Mutating a nanobody against a DUF1830 protein

The starting design is a nanobody that rests its CDR2 and CDR3 loops on the strands of its target, a DUF1830 domain-containing protein from Oscillatoriaceae.

Target sequence: MIETCESSLATSVEEVLCFYTNASTEIQIIRIENTQNIKLERIVFPSEKLLFVGESKAQLEIYTGSKGKEMLFDTIPCASLKLKN

Starting nanobody: DVQLVESGGGLVNPGGSLRLSCAASGRTSSIYISGWFRQAPGKEREFVVAIFKNGYTLDAVSLEGRFTISRDNAKNTVYLQINSLRPEDTAVYYCASSRSRYVNMQWLEDDFDYWGQGTLVTVSS

Modelled complex:
């Protein structure tokens, strides 16, 4: 079974391989919302380096702060995080 | 709920080539990342190469491009092509896969959900 809806994958998305580093000293929560409002979320520890595939038009949101009181720290387009081939 | 079975290992001469296969069965639609690791005698298991569901591939830089991953979606099978084999490539090769869209750059084993039993590759002189 396809995990995602046909319309969201077949017609509207271009995906890119992304690289992200938490260069801060704080724990971050990163979130990506795709074209179907599906939220992808990962806790990222200081200095952790992650590889992931994101929709090129999607935004990576970076949150910091106490649990339940996270505040948006930054928003980065996934296209700007594209790993150079 | 996902089973991975490697095949194609064996004895090869230095400078030779070998292709390993990893057949996947079960709930394979949940797999986003497939890859190969290897473990040489007396060493820690190490990352070799991976392929993402969308087709992007990455390999360990230290292997100098000698290892190529490919996928046949119709057969739910991932391949590892090993060229210019050296005695130090002697290892048990493991297929692994992950449901996560994210993996640590250090390719930690904990990021992979499913593992095969391994297939032995021996490179002799």
């Amino acid at each position: 079974m396809i995990e995602t809806c046909e319309s969201s994958l077949a017609t509207s998305v271009e995906e890119v391989l992304c690289f992200y580093t938490n260069a801060s000293t704080e724990i971050q929560i990163i979130r990506i919302e795709n074209t179907q409002n599906i939220k992808l979320e990962r806790i990222v520890f200081p200095s952790e380096k992650l590889l992931f595939v994101g929709e090129s038009k999607a935004q990576l949101e970076i949150y910091t702060g106490s649990k339940g009181k996270e505040m948006l720290f930054d928003t980065i387009p996934c296209a700007s995080l594209k790993l150079k081939n | 709920d996902v089973q991975l079975v490697e095949s194609g290992g064996g004895l090869v001469n230095p400078g030779g080539s070998l292709r390993l296969s990893c057949a996947a069965s079960g709930r394979t639609s949940s797999i986003y990342i497939s890859g190969w690791f290897r473990q040489a005698p007396g060493k820690e298991r190490e990352f070799v190469v991976a392929i993402f569901k969308n087709g992007y591939t990455l390999d360990a830089v230290s292997l100098e491009g000698r290892f190529t991953i490919s996928r046949d979606n119709a057969k739910n099978t991932v391949y590892l092509q090993i060229n210019s084999l050296r005695p130090e490539d002697t290892a048990v090769y493991y297929c692994a896969s992950s449901r996560s869209r994210y993996v640590n750059m250090q390719w930690l084993e904990d990021d992979f959900d499913y593992w095969g039993q391994g297939t032995l590759v021996t490179v002799s002189s």

Residues are numbered sequentially along each chain, not by an antibody scheme. The binder's CDR2 lies against target V16, L17, L51 and V53. Its CDR3 reaches target I30, L40, R42 and F52 and forms backbone hydrogen bonds with target K49 and L51. All structures and outcomes here are computed, and none has been confirmed by experiment. Each variant is built on the current lead, the best design so far, and compared with it.

Binder R101, in CDR3, forms a salt bridge with target E15 and touches L40, so what does R101Y do? The variant comes out behind in the prediction, and the starting design stays the lead. No reliable pose emerges, so the tyrosine's contacts are unknown. Losing the charge pair may be costly in this sequence background.

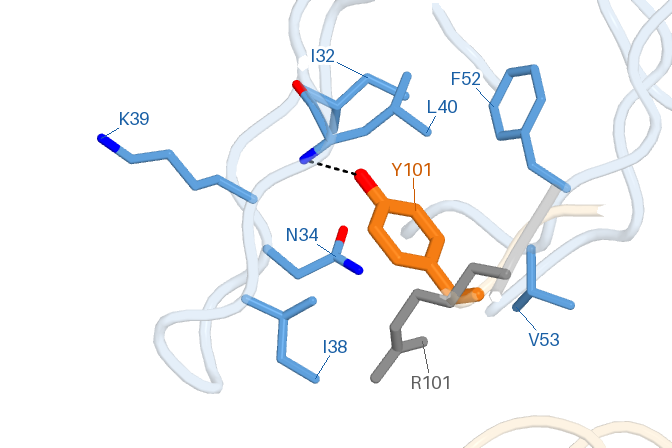
Binder R101Y near target I32, L40, F52 and V53, with the old side chain gray, the new one orange and target residues blue. In every panel, a dashed line is a polar contact in that particular model; the text counts only contacts that most of the models share.

What happens when Y102F removes the hydroxyl from the CDR3 ring that sits against target I30, L40, R42 and F52? The modelled interface improves, and this variant becomes the current lead. F102 keeps those neighbors and adds target I32. Elsewhere, binder N104 reaches target L50 and binder Q106 hydrogen-bonds to the backbone of target S47 and K49, though binder W107 leaves target L51. A wholly nonpolar ring probably suits this largely hydrophobic patch.

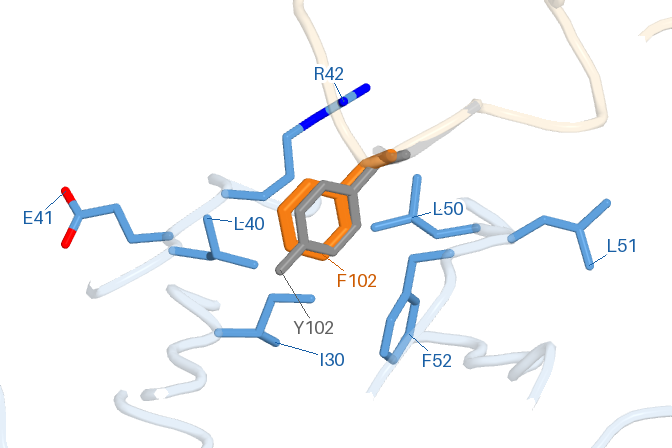
Binder Y102F among target I30, L40, R42 and F52.

In CDR2, Y56 lies on target V16 and L17 and hydrogen-bonds to the backbone of E15. How does Y56W fare? It falls behind in the prediction and is dropped. Tryptophan retains V16 and L17 and reaches target V53, but lacks the hydrogen bond. The larger ring may fit this spot awkwardly despite its added reach.

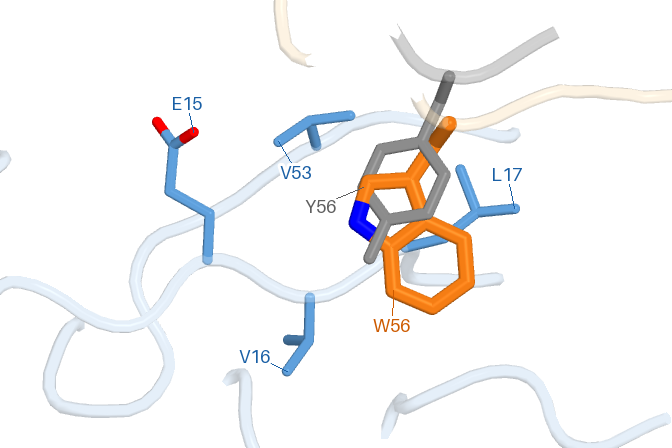
Binder Y56W beside target E15, V16, L17 and V53.

What follows from D111W, which replaces the CDR3 aspartate that forms a salt bridge with target R42? The modelled interface deteriorates sharply, leaving the lead unchanged. The binder no longer has a dependable pose. Both the lost negative charge and the added bulk could be responsible.

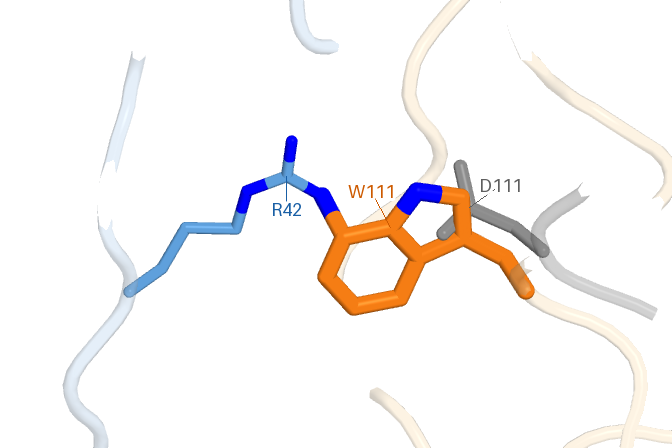
Binder D111W with target R42.

What about Y56F, again at the tyrosine that covers target V16 and L17 and bonds to the E15 backbone? This variant comes out ahead in the prediction and takes over as lead, carrying Y102F with it. F56 rests against all three residues, and binder N54 now leans on E15 too. The hydroxyl's bond appears dispensable, which suggests that tryptophan's trouble was its size or shape.

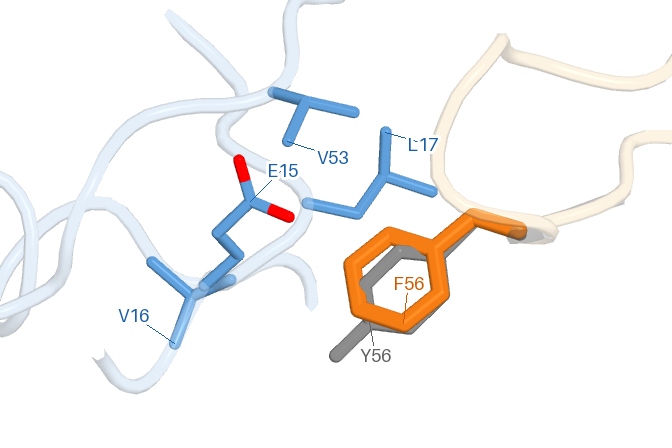
Binder Y56F beside target E15, V16, L17 and V53.

Binder N54, in CDR2, hydrogen-bonds to target E15 and touches V53, while S100, in CDR3, only grazes target R42. What do N54Y and S100Q do together? The modelled interface deteriorates, and neither is kept. Y54 touches E15 and V53 without the hydrogen bond, and Q100 still only grazes R42. Binder F102 gains a backbone bond to R42 and contact with target L50, but binder Q106 loses its hold on target S47 and K49. Neither mutation can be blamed individually.

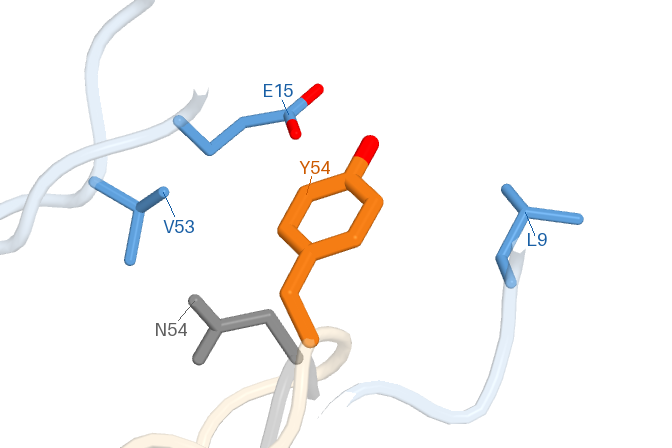
Binder N54Y near target L9, E15 and V53.

How does N54Q alone, a lengthening of the amide that meets target E15 and V53, compare with the current lead? The prediction is about level, so asparagine stays. Q54 touches only V53. Since losing E15 costs so little here, that hydrogen bond is probably not essential.

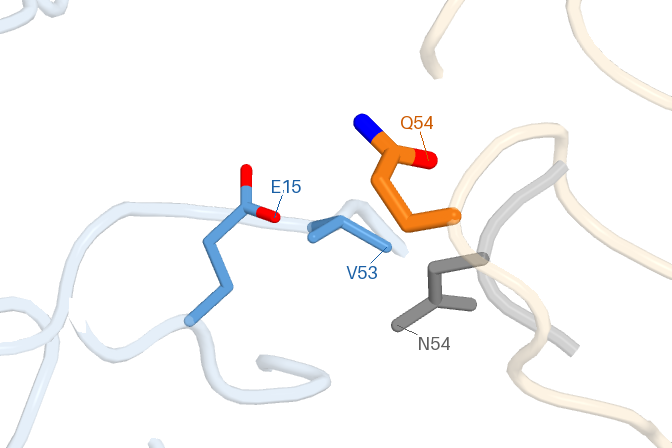
Binder N54Q with target E15 and V53.

The binder has its own F52, in CDR2, pressed against target L17 and V53. What is the effect of F52L? The variant comes out behind in the prediction and is set aside. Leucine merely brushes both residues. Binder N54 also loses its packing on target E15 and Q106 its bond to target S47, although N104 settles against target E48. The smaller side chain seems unable to fill the ring's space.

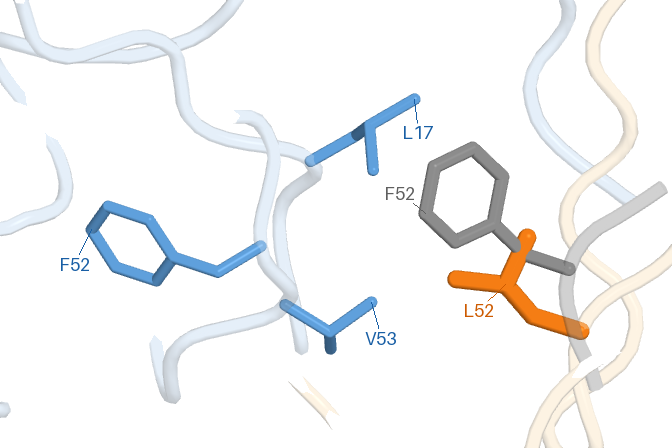
Binder F52L facing target L17, F52 and V53.

And if F52V puts valine in place of that same ring on target L17 and V53? The modelled interface deteriorates badly, and the lead keeps its phenylalanine. No trustworthy pose is found. Valine is shorter still than leucine, so the trend suggests that this position needs enough nonpolar bulk to reach the target.

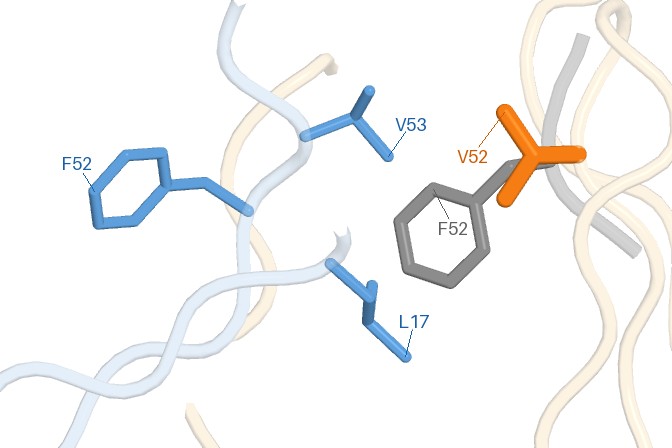
Binder F52V facing target L17, F52 and V53.

Binder F102 nestles among target I30, L40, R42 and F52. Where does F102W leave the design? It lands far behind in the prediction and is discarded. W102 touches target I30, I32, R42 and F52, but not L40. The contacts change too little to explain so large a drop, though the wider ring may be hard to seat.

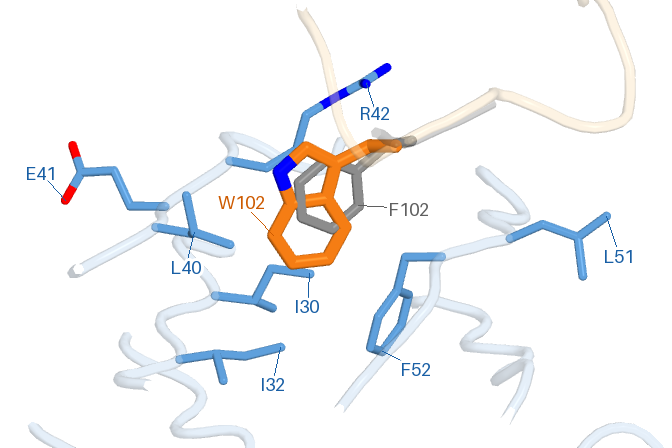
Binder F102W among target I30, I32, L40, R42 and F52.

In CDR3, Q106 lies along target E48 and K49 and bonds to the backbone of S47 and K49, while D111 pairs with target R42. What comes of combining Q106N and D111A? The modelled interface deteriorates, so the lead stands. The shorter N106 keeps E48 and the K49 bond but misses S47, and A111 has no lasting contact with the target. Either loss could matter, though the lost salt bridge echoes D111W.

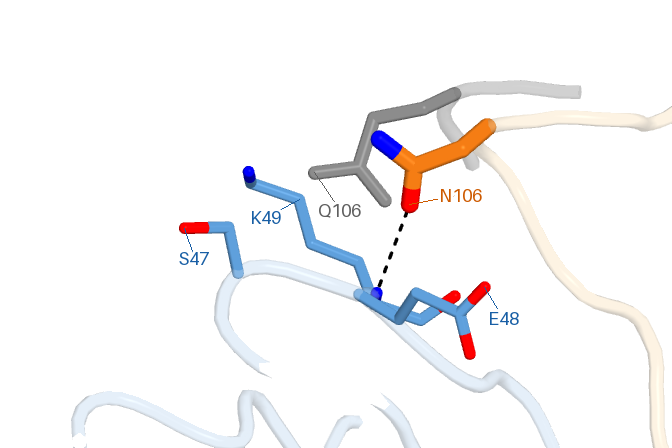
Binder Q106N beside target S47, E48 and K49.

What results from F56W with F102M, replacing the binder rings on target E15, V16 and L17 and on target I30, L40, R42 and F52? The pair comes out behind in the prediction and is not carried forward. W56 touches only L17. M102 loses I30 but meets target I32, L40 and F52 and makes a backbone bond to R42. Binder N54 loses target E15, while new contacts form elsewhere with target L51 and V53. Tryptophan at position 56 has already fared poorly alone, so methionine's share is uncertain.

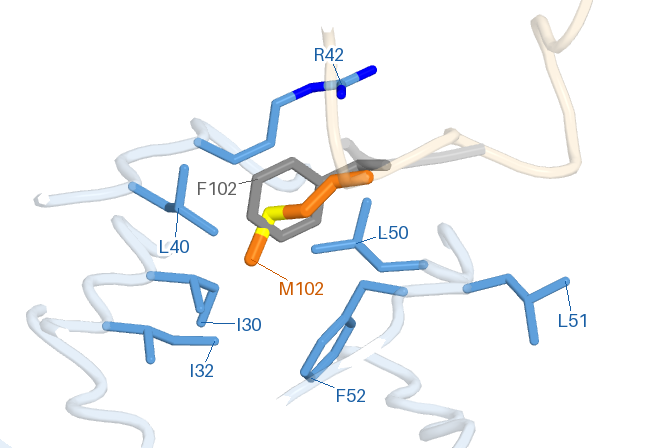
Binder F102M among target I30, I32, L40, R42 and F52.

In the current lead, CDR2's L58 touches target L51, and R101 touches target L40 without its original salt bridge. How do L58F and R101Y perform together? The modelled interface improves, and both join Y56F and Y102F in a new lead. F58 stays on L51, while Y101 spreads over target I32, L40 and F52 and hydrogen-bonds to the backbone of V53. Binder F102 adds target E41, L60 and a backbone bond to R42, though binder Q106 loses its backbone partners and N104 leaves target L50.

R101Y alone came out behind in the starting design, so context seems to matter, perhaps because arginine now has no salt bridge to give up. The gain cannot be assigned to either mutation separately.

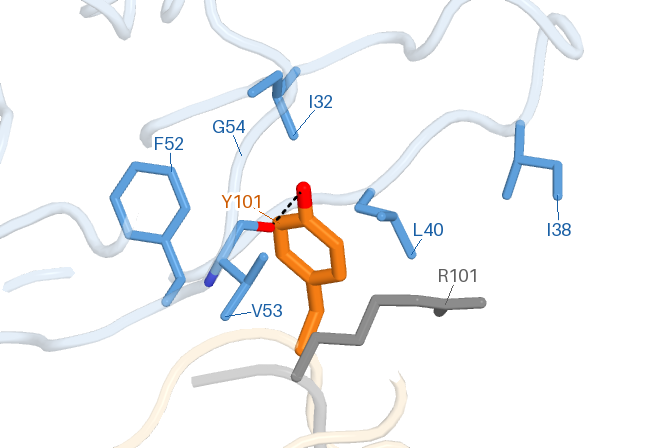
Binder R101Y near target I32, L40, F52 and V53.

CDR3's V103 meets target L51 with both its side chain and a backbone-to-backbone hydrogen bond. What does V103L change? The prediction hardly moves, and valine is retained. L103 keeps the backbone bond but not the packing. Binder Y101 loses target I32, F52 and V53, while binder F52, S100 and N104 gain contacts with target L51, R42 and L50, respectively. These shifts may roughly cancel.

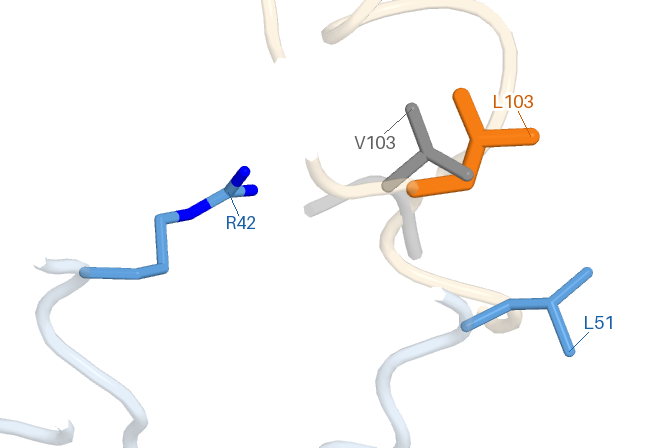
Binder V103L with target R42 and L51.

Binder F52 still sits on target L17 and V53, so how does F52L behave in the current lead? The variant comes out far behind in the prediction and is not adopted. L52 holds only V53, and binder F56 slips off target E15 and V16. Binder F58 reaches L17 and Y101 packs against V53, apparently without compensating. The ring at position 52 may also help position its CDR2 neighbors.

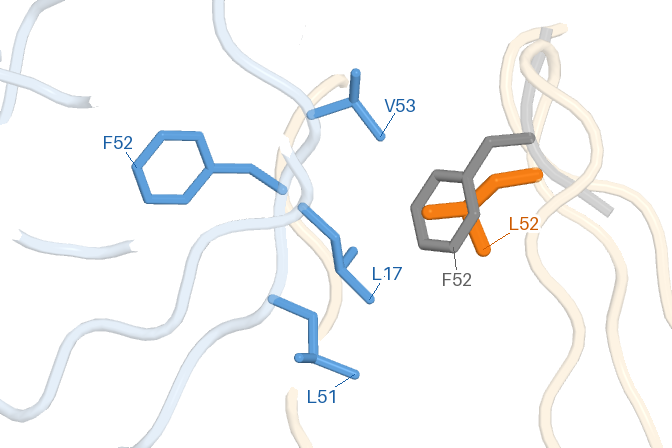
Binder F52L facing target L17, L51, F52 and V53.

Binder F102 now contacts target I30, L40, E41, R42, F52 and L60, with a backbone bond to R42. What happens when F102Y restores the hydroxyl? The modelled interface deteriorates, and phenylalanine stays. Y102 hydrogen-bonds to the backbone of L40 and touches target L50, but loses L60 and the R42 bond. The new bond probably does not repay the cost of placing a polar group in this patch.

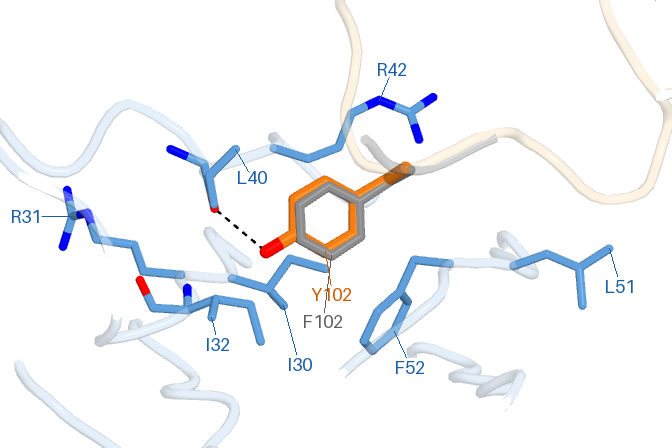
Binder F102Y among target I30, I32, L40, R42 and F52.

How does F102W fare in this lead, where the phenylalanine spans the same patch from target I30 to L60? It comes out behind in the prediction and is left out. W102 keeps the packing partners and adds target I32, but the backbone bond to R42 disappears, as does binder D111's salt bridge with R42. The larger ring may disturb the arrangement around that arginine.

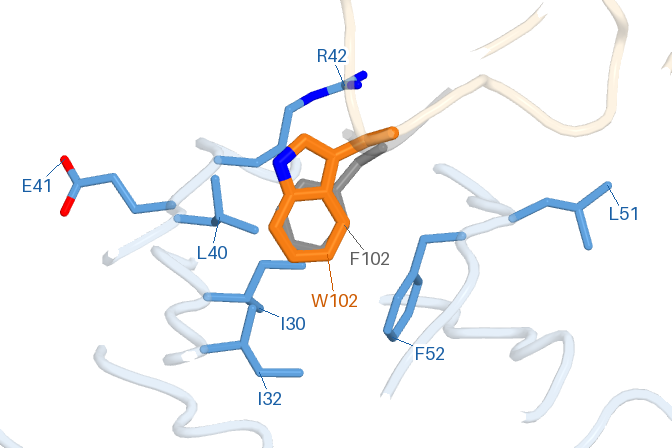
Binder F102W among target I30, I32, L40, R42 and F52.

The best design overall carries Y56F, L58F, R101Y and Y102F. It comes out far ahead of the starting design in the prediction, and its interface is modelled with confidence.

Final nanobody: DVQLVESGGGLVNPGGSLRLSCAASGRTSSIYISGWFRQAPGKEREFVVAIFKNGFTFDAVSLEGRFTISRDNAKNTVYLQINSLRPEDTAVYYCASSRSYFVNMQWLEDDFDYWGQGTLVTVSS

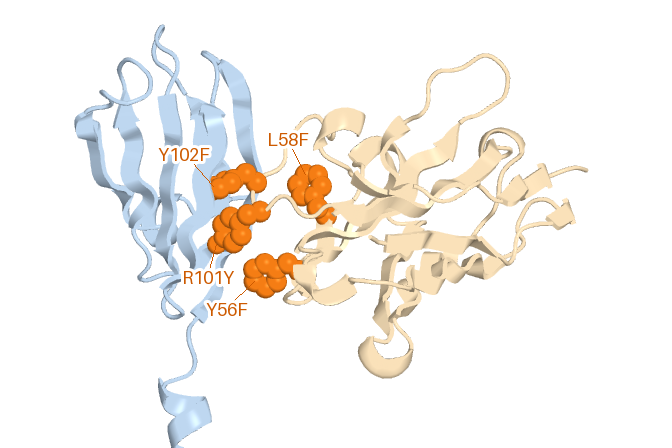
The final complex, with the target pale blue, the binder pale orange and side chains that differ from the start as orange spheres.

For this target, the predictions favor aromatic side chains of the right size on its hydrophobic strands. Binder position 102 does best as phenylalanine, against target I30, L40 and F52. Position 52 needs its ring on target L17 and V53, and position 56 prefers phenylalanine on target E15, V16 and L17. F58 on target L51 and Y101 on target I32, L40 and F52 are favored as a pair, in a background that already has F56 and F102.

Around this core, the favored design keeps backbone bonds from binder V103 and M105 to target L51 and K49, and an acidic D111 opposite target R42. Glutamine at binder position 54 and leucine at 103 are tolerated without predicted gain. The predictions argue against tryptophan at 56, 102 or 111, tyrosine's hydroxyl at 56 or 102, and leucine or valine at 52.